The starting design is a nanobody (VHH) that lies across a helical face and a neighboring strand of its target, a DUF721 domain-containing protein from unclassified Candidatus Gracilibacteria. All structures and binding effects here are model predictions, and experiments might show something different.

Target: MRICYFILKSMKLHLSEQKKILFIKTSVWNSIKNIFQVKKDLDISKYLISIKILENKVIIRTNKPIFNSEAILLEDEIKGEINQKLKKAEIDFEFELIYK

Starting design: QVQLQESGGGLVQAGGSLRLSCAASGGTLNIDNYAWFRQAPGKAREFAAGINLVSGRTDYEDSVKGRFTISRDNAKNTMYLQMNSLKPEDTAVYYCAAAGDSPINVLRREEEYDYWGKGTQVTVSS

The predicted pose of the binder on its target:
């Protein structure tokens, strides 16, 4: 009985962490899209390649390096929107945005 | 480490429907892409449907567009392929595939998928 309880609790924790990781990635994706749409009138969906989370680093790959420069200039607004979404979801995640 | 298990295959008459399931287990923490590929007898494996979980983007091979729907049950870590209006040409082994940290806009490329199920047979009779 106790073994089954701990196994079930461990499985629920793992699934919860996966949902948290996916929520963070989705928040990053939508925040970058929104900020570029508002600030540059530009849909950047085709230029974002991937979002990878490695510890406290959020690694964003694009197929257009000049977007990386523009995203850096908009970093405060992008991080602000991400943090707003994470706060609403009660996710405590400190991160650095890295563009590649 | 990630394990994928397909189910729901079988024999169905043309015009019928089937729902395939892909249950994922193991280290699924960073899986972003799921897809269904299919391989008809004597043919190369081809893309059928895919979904990127970060953007919500879906993609379908032209011959299944409007008939197949890929979706995910967030609670069960299970991906589905609803197949309607089945044709004999849909007869194939259907493989579930998954990838982590994959390109958000590239769902069709077989080489982008790291994890594969064993496949489930779908046979559509005339």
């Amino acid at each position: 009985m106790r073994i089954c309880y701990f196994i079930l609790k461990s499985m629920k924790l793992h699934l919860s962490e996966q949902k948290k990781i996916l929520f963070i990635k989705t928040s990053v994706w939508n925040s970058i899209k929104n900020i570029f749409q508002v600030k540059k009138d530009l849909d950047i969906s085709k230029y974002l390649i991937s979002i990878k989370i490695l510890e406290n680093k959020v690694i964003i790959r694009t197929n257009k390096p000049i977007f990386n420069s523009e995203a850096i200039l908009l970093e405060d607004e992008i991080k602000g929107e991400i943090n707003q979404k994470l706060k609403k979801a009660e996710i405590d995640f400190e991160f650095e945005l890295i563009y590649k | 480490q990630v394990q994928l298990q397909e189910s729901g295959g079988g024999l169905v008459q043309a015009g019928g429907s089937l729902r395939l399931s892909c249950a994922a287990s193991g280290g699924t923490l960073n899986i972003d892409n799921y897809a269904w590929f299919r391989q008809a007898p004597g043919k190369a494996r081809e893309f059928a449907a895919g979904i990127n979980l970060v953007s919500g983007r879906t993609d379908y091979e032209d011959s299944v567009k409007g008939r197949f729907t890929i979706s995910r049950d967030n609670a069960k870590n299970t991906m589905y392929l609803q197949m309607n209006s089945l044709k004999p040409e849909d007869t194939a082994v259907y493989y579930c595939a998954a990838a982590g940290d994959s390109p958000i806009n590239v769902l069709r490329r077989e080489e982008e998928y790291d994890y594969w199920g064993k496949g489930t047979q779908v046979t559509v009779s005339s």

Numbering is sequential along each chain, and mutations are always in the binder. In CDR1, the G26 and T28 backbones hydrogen-bond to target H14 and Q18, while L29 rests against target E17, Q18 and I21. In CDR2, L53, V54 and S55 meet target L22, K25 and W29, respectively. D32 of CDR1 and D101 of CDR3 both form salt bridges with target K25. Also in CDR3, I104 nestles against target W29 and I49 to I51, pairing its backbone with that of I49.

Trial 1 changes T to E at position 28, V to A at 54 and I to V at 104, and predicted affinity is much lower. No reliable pose emerges. The smaller side chains plausibly cover less of target K25 and W29.

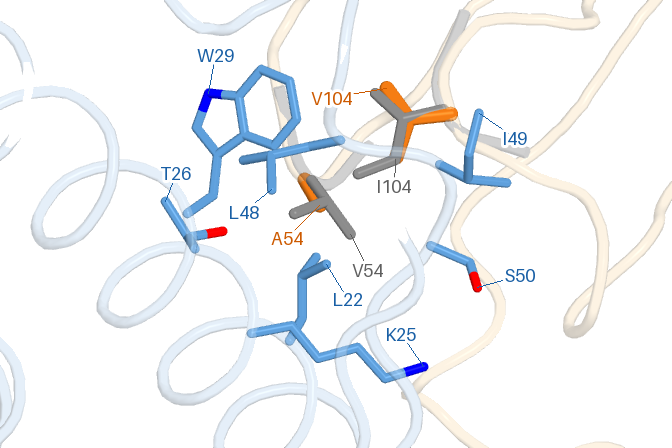
Positions 104 (I to V) and 54 (V to A) overlaid on the earlier pose near target K25, W29 and I49, with old side chains gray, new ones orange and target residues blue. Here and below, any dashes link polar atoms that lie close in one sampled model; a bond that most other predictions lack is treated as absent in the text.

Trial 2, with N to Q at position 30, V to E at 54 and D to Q at 101, comes out far behind in the prediction. Its placement is uncertain, but glutamine lacks the charge with which D101 pairs with target K25.

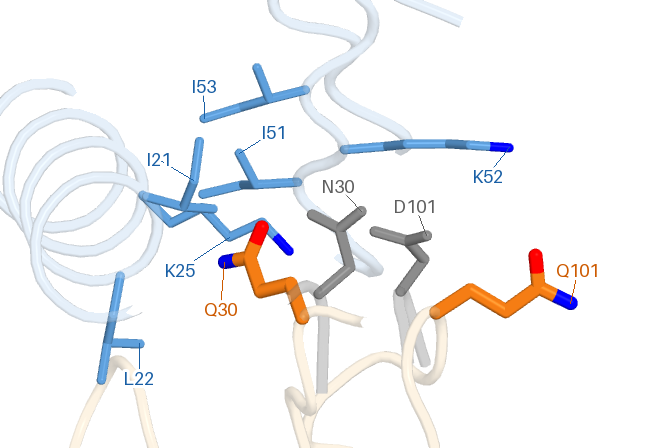
Positions 101 (D to Q) and 30 (N to Q) on the earlier pose, near target I21, K25 and K52.

Trial 3 combines D to M at position 32, S to L at 55, P to A at 103 and I to V at 104, and is computed to be strongly unfavorable. The model cannot place it convincingly. Methionine gives up the CDR1 salt bridge to target K25, and both CDR3 mutations trim side chains touching target I49.

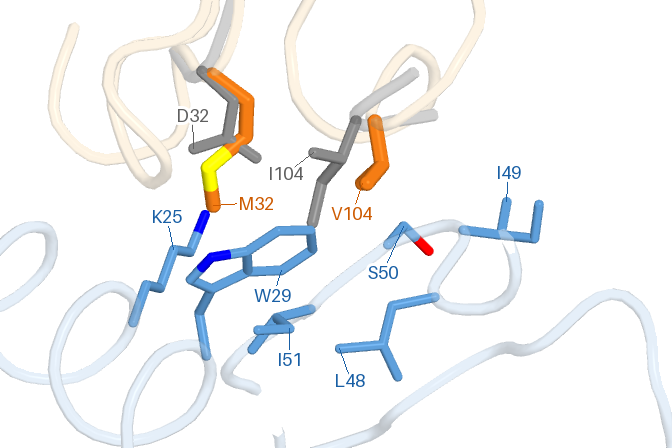
Positions 32 (D to M) and 104 (I to V) on the earlier pose, near target K25, W29 and I49.

In trial 4, L to Q at position 29, L to G at 53, V to T at 54 and R to T at 57 are predicted to destabilize the complex greatly. The pose is unresolved. Glycine leaves no side chain to cover target L22, and threonine makes the contact with target K25 more polar.

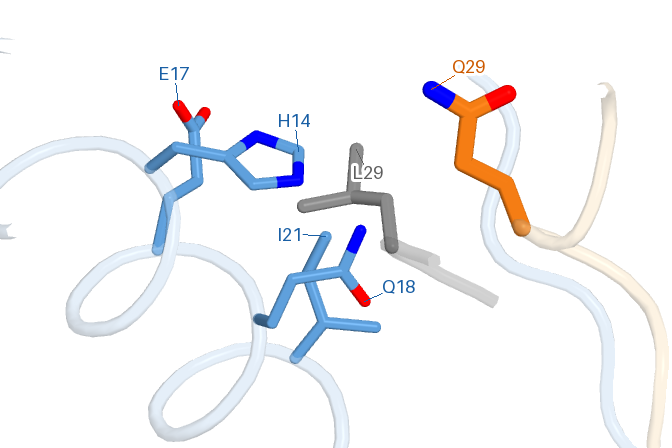
Position 29 (L to Q) with target H14, E17, Q18 and I21.

Trial 5 brings T to N at position 28, R to Y at 57 and D to W at 101, and predicted affinity falls sharply. Without a dependable pose, one likely cost is replacing a charged partner of target K25 with a bulky neutral ring.

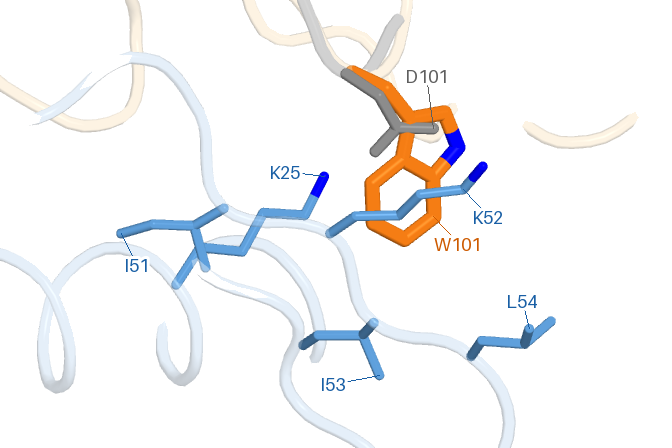
Position 101 (D to W) on the earlier pose, near target K25, I51 and K52.

Trial 6 makes G to L at position 26, N to S at 30, S to P at 55 and D to L at 101, and ends far behind in the prediction. No clear binding mode appears. Leucine cannot keep the D101 salt bridge, and proline may distort CDR2 beside target W29.

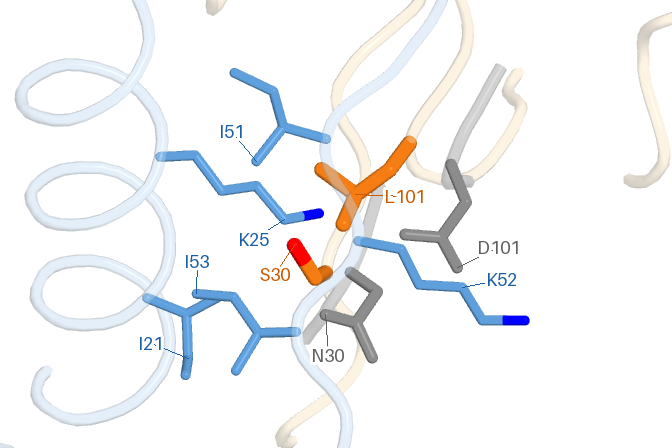
Positions 101 (D to L) and 30 (N to S) on the earlier pose, near target I21, K25 and K52.

For trial 7, G to L at position 26, L to M at 29 and I to S at 104 are computed to be very unfavorable. The new contacts cannot be read, but a small polar serine seems a poor substitute in the hydrophobic patch around target W29 and I51.

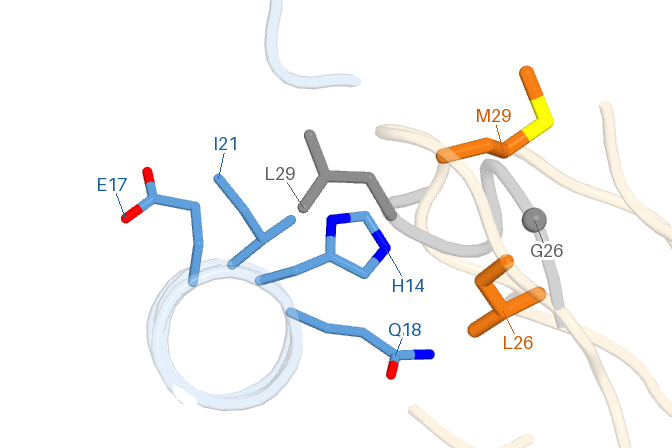
Positions 29 (L to M) and 26 (G to L) on the earlier pose, near target H14, E17 and Q18.

Trial 8 changes L to S at position 29, S to T at 55, I to L at 104 and E to D at 112, and predicted affinity is higher. Binder L104 keeps the isoleucine's contacts and also reaches target L48, perhaps because leucine branches farther from the backbone. T55 stays against target W29, S29 retains only target E17, and D112 makes no lasting contact. The binder's I31 backbone gains a hydrogen bond to target Q18, while P103 loosens from target I49. No mutation is isolated, and all four enter the running best.

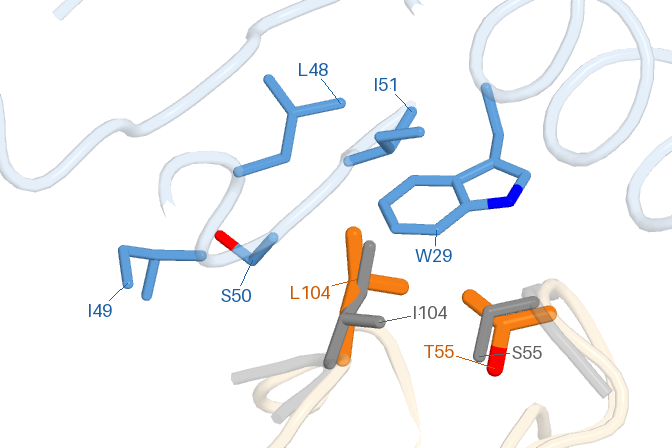
Positions 104 (I to L) and 55 (S to T) with target W29, L48, I49 and I51.

Trial 9 adds N to S at position 30, Y to R at 34 and N to R at 105, and is predicted to destabilize the complex severely. It yields no trustworthy pose. The original residues only graze the target, so their contacts explain little.

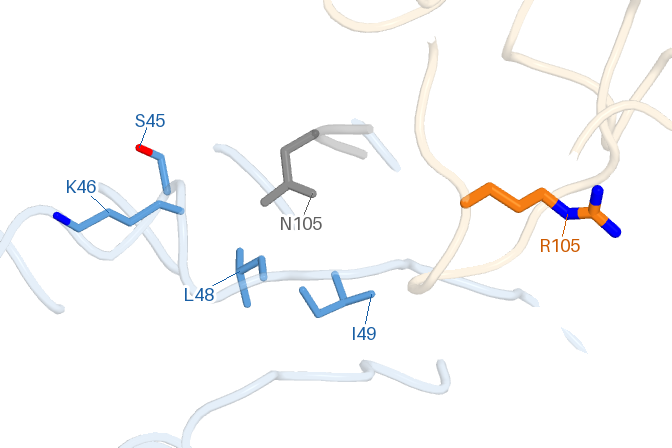
Position 105 (N to R) on the earlier pose, near target S45, K46 and L48.

With S to D at position 29, Y to H at 34 and S to H at 102, trial 10 has much lower predicted affinity. Its placement is unclear. Aspartate could be repelled by target E17, and binder Y34 may help support the loops.

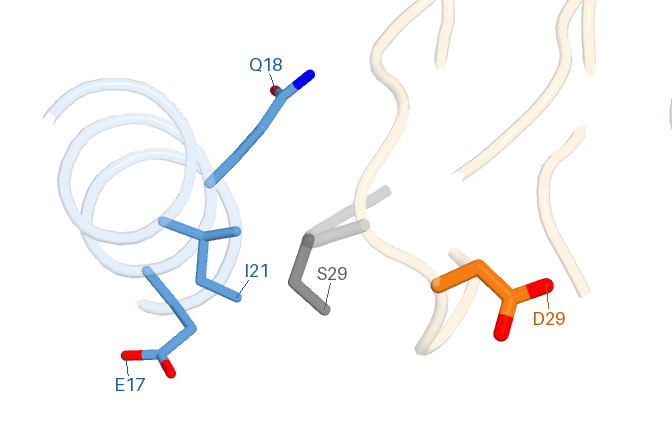
Position 29 (S to D) on the earlier pose, near target E17, Q18 and I21.

Trial 11, with N to S at position 30, R to S at 57 and N to R at 105, comes out ahead in the prediction and becomes the running best. Binder S30 brushes target Q18, I21 and K25, while S57 and R105 hold no persistent contact. V54 now reaches target W29, although the backbone hydrogen bonds from binder I31 to target Q18 and binder V54 to target T26 disappear. The mutations at 30 and 105 also appear in trial 9, so the difference lies in keeping Y34, removing R57, or both.

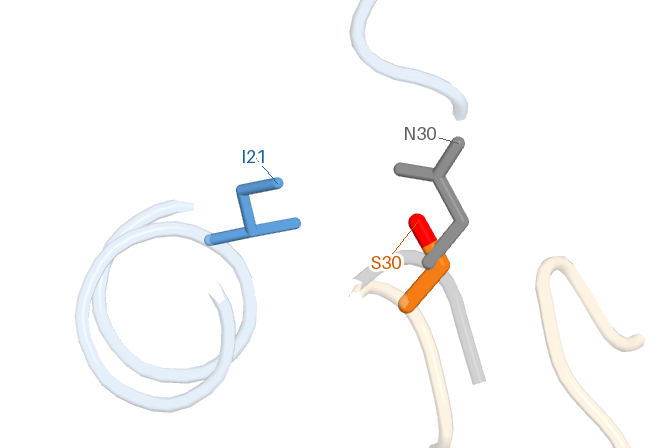
Position 30 (N to S) beside target I21.

Trial 12 makes S to T at position 29, L to W at 53, V to A at 54 and D to E at 101, and is computed to be highly unfavorable. No pose is dependable. Tryptophan may crowd target L22, alanine offers less to target K25 and W29, and glutamate keeps the charge but changes its reach.

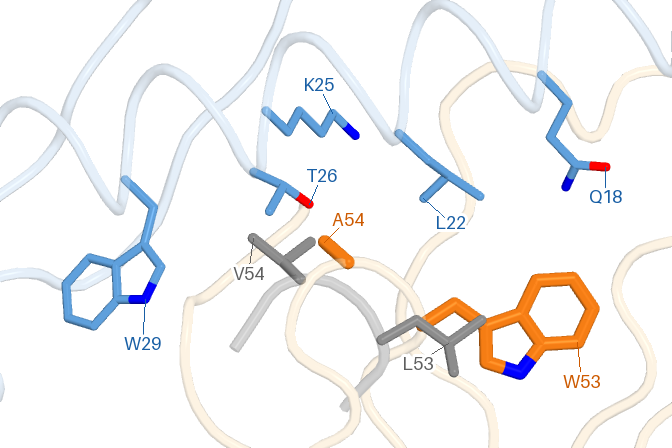
Positions 54 (V to A) and 53 (L to W) with target L22, K25 and W29.

In trial 13, D to Y at position 32, S to H at 102 and L to M at 104 lower predicted affinity steeply. The binder finds no settled position. Tyrosine forfeits a salt bridge to target K25, and flexible methionine may fit the patch by target W29 less snugly.

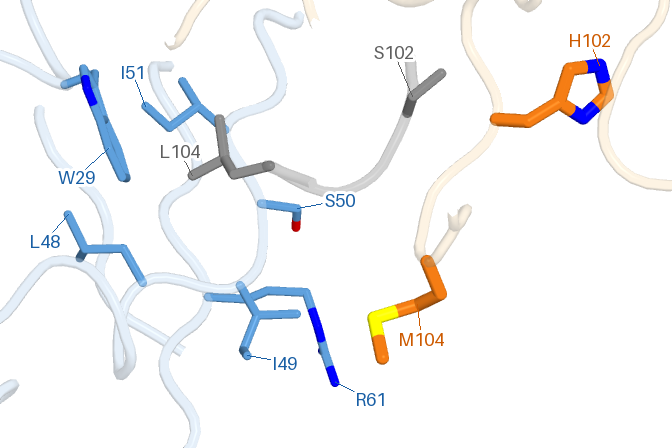
Positions 104 (L to M) and 102 (S to H) on the earlier pose, near target W29, S50 and I51.

Trial 14 changes G to V at position 100, R to K at 109 and E to S at 111, and is predicted to stabilize the complex. None of these CDR3 positions touches the target consistently, before or after, though binder S30 now settles against target L22. An indirect effect, such as valine stiffening the loop, is possible but unproven. All three pass into the running best.

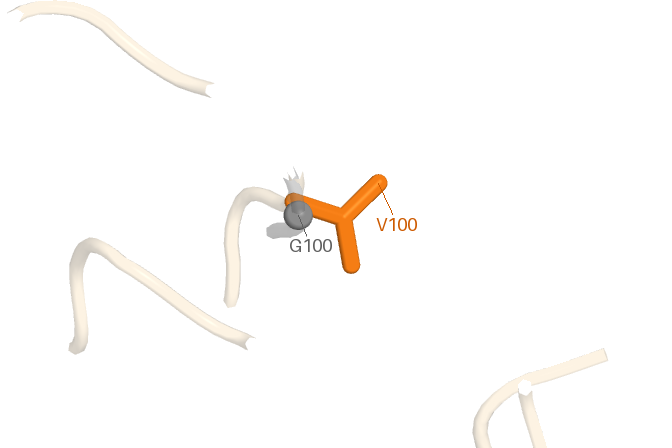
Position 100 (G to V), with no target residue close enough to draw.

Trial 15 tries G to R at position 26, D to Q at 32 and P to V at 103, and falls far behind in the prediction. The pose is uncertain. Glutamine neutralizes a partner of target K25, and losing proline may loosen the loop beside binder L104.

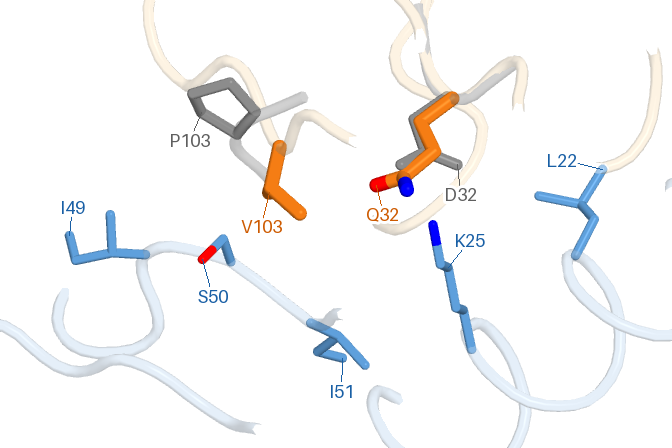
Positions 103 (P to V) and 32 (D to Q) on the earlier pose, near target K25, I49 and S50.

Trial 16 combines G to L at position 26, V to I at 54, T to E at 55 and L to Y at 104, and predicted affinity is far lower. Contacts do grow: binder L26 leans on target Q18, I54 reaches target L22, and E55 adds a hydrogen bond to target W29 and a salt bridge to target K33. However, Y104 loses target I49 and S50, including the backbone pairing, and hydrogen-bonds to the target I51 backbone instead. Binder S29 and S30 also let go of target Q18 and L22, respectively. These losses may outweigh the additions.

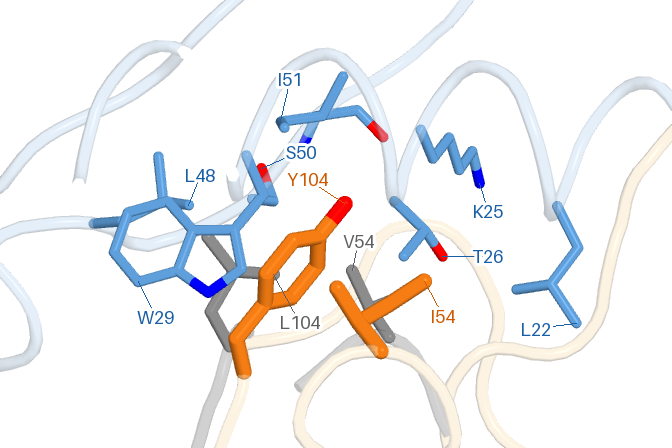
Positions 104 (L to Y) and 54 (V to I) with target L22, W29, L48 and I51.

Trial 17 introduces T to L at position 28, S to A at 30, D to V at 32 and L to M at 53, and is computed to be strongly unfavorable. Binder L28 picks up target H14, and M53 still covers target L22. Yet A30 loses the serine's hydrogen bond to target K25, V32 loses the salt bridge, and the S29 backbone releases target Q18. Leaving the lysine with fewer polar partners is a likely cost.

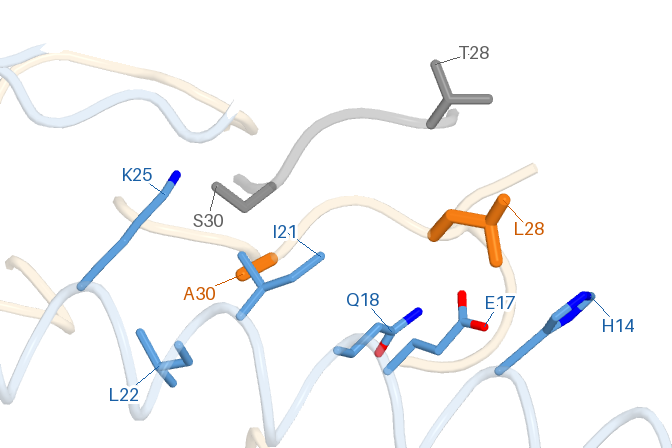
Positions 30 (S to A) and 28 (T to L) with target H14, I21, L22 and K25.

For trial 18, L to V at position 53, T to Y at 55 and D to W at 101 are predicted to destabilize the complex substantially. No credible pose results. Valine may fall short of target L22, and tryptophan again removes a salt bridge to target K25.

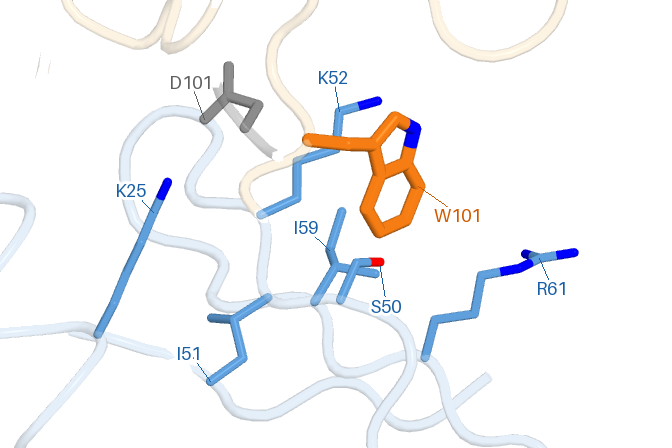
Position 101 (D to W) with target K25, I51 and K52.

Trial 19 changes G to K at position 27, D to G at 32, D to P at 101 and L to N at 104, and lands far behind in the prediction. The model cannot place this variant, which lacks both acidic partners of target K25 and the leucine against target W29.

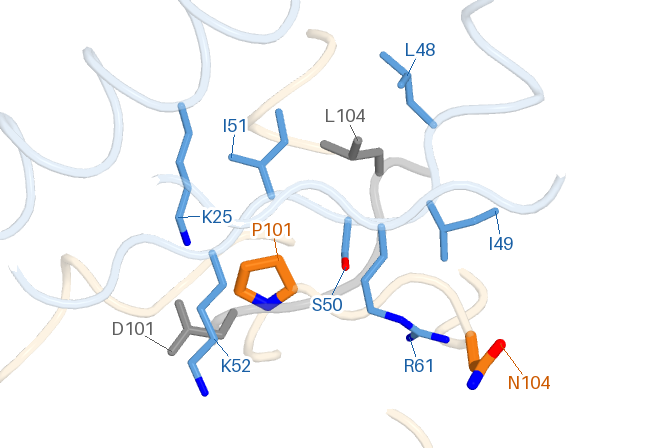
Positions 104 (L to N) and 101 (D to P) on the earlier pose, near target K25, L48 and I49.

The overall best is the design from trial 14, carrying the mutations of trials 8, 11 and 14. Its predicted affinity is much higher than the starting design's, and its interface is modelled with confidence.

Final design: QVQLQESGGGLVQAGGSLRLSCAASGGTSSIDNYAWFRQAPGKAREFAAGINLVTGSTDYEDSVKGRFTISRDNAKNTMYLQMNSLKPEDTAVYYCAAAVDSPLRVLRKESDYDYWGKGTQVTVSS

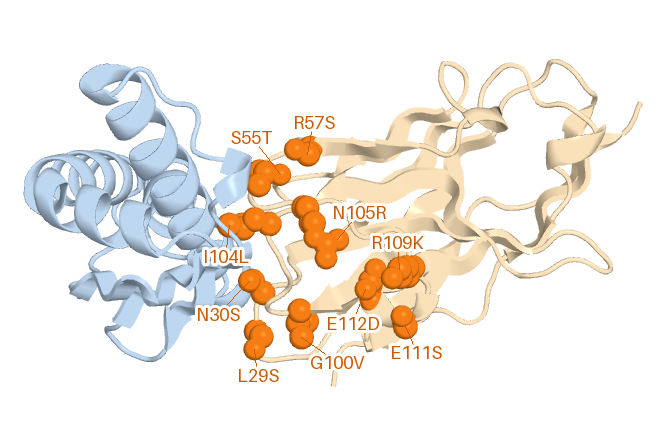
The final complex, with the target pale blue, the binder pale orange and side chains that differ from the start as orange spheres.

Since mutations always come in groups, the preferences at single positions are inferences. The predictions favor surrounding target K25 with aspartates at binder positions 32 and 101 and a serine hydroxyl at 30. They favor leucine at 104, filling the patch formed by target W29 and L48 to I51 while its backbone pairs with target I49. Along target L22, K25 and W29, they favor the moderate side chains of binder L53, V54 and T55. Target Q18 is held by the backbones of binder G26, G27 and S29 and by framework N77, while the framework A75 backbone hydrogen-bonds to target K19.

The predictions argue against replacing either aspartate, disturbing binder G26 or Y34, putting smaller, polar or aromatic residues at 104, and adding aromatic bulk at 53 or 55. They favor keeping the salt bridges and backbone pairing intact over adding contacts at their expense.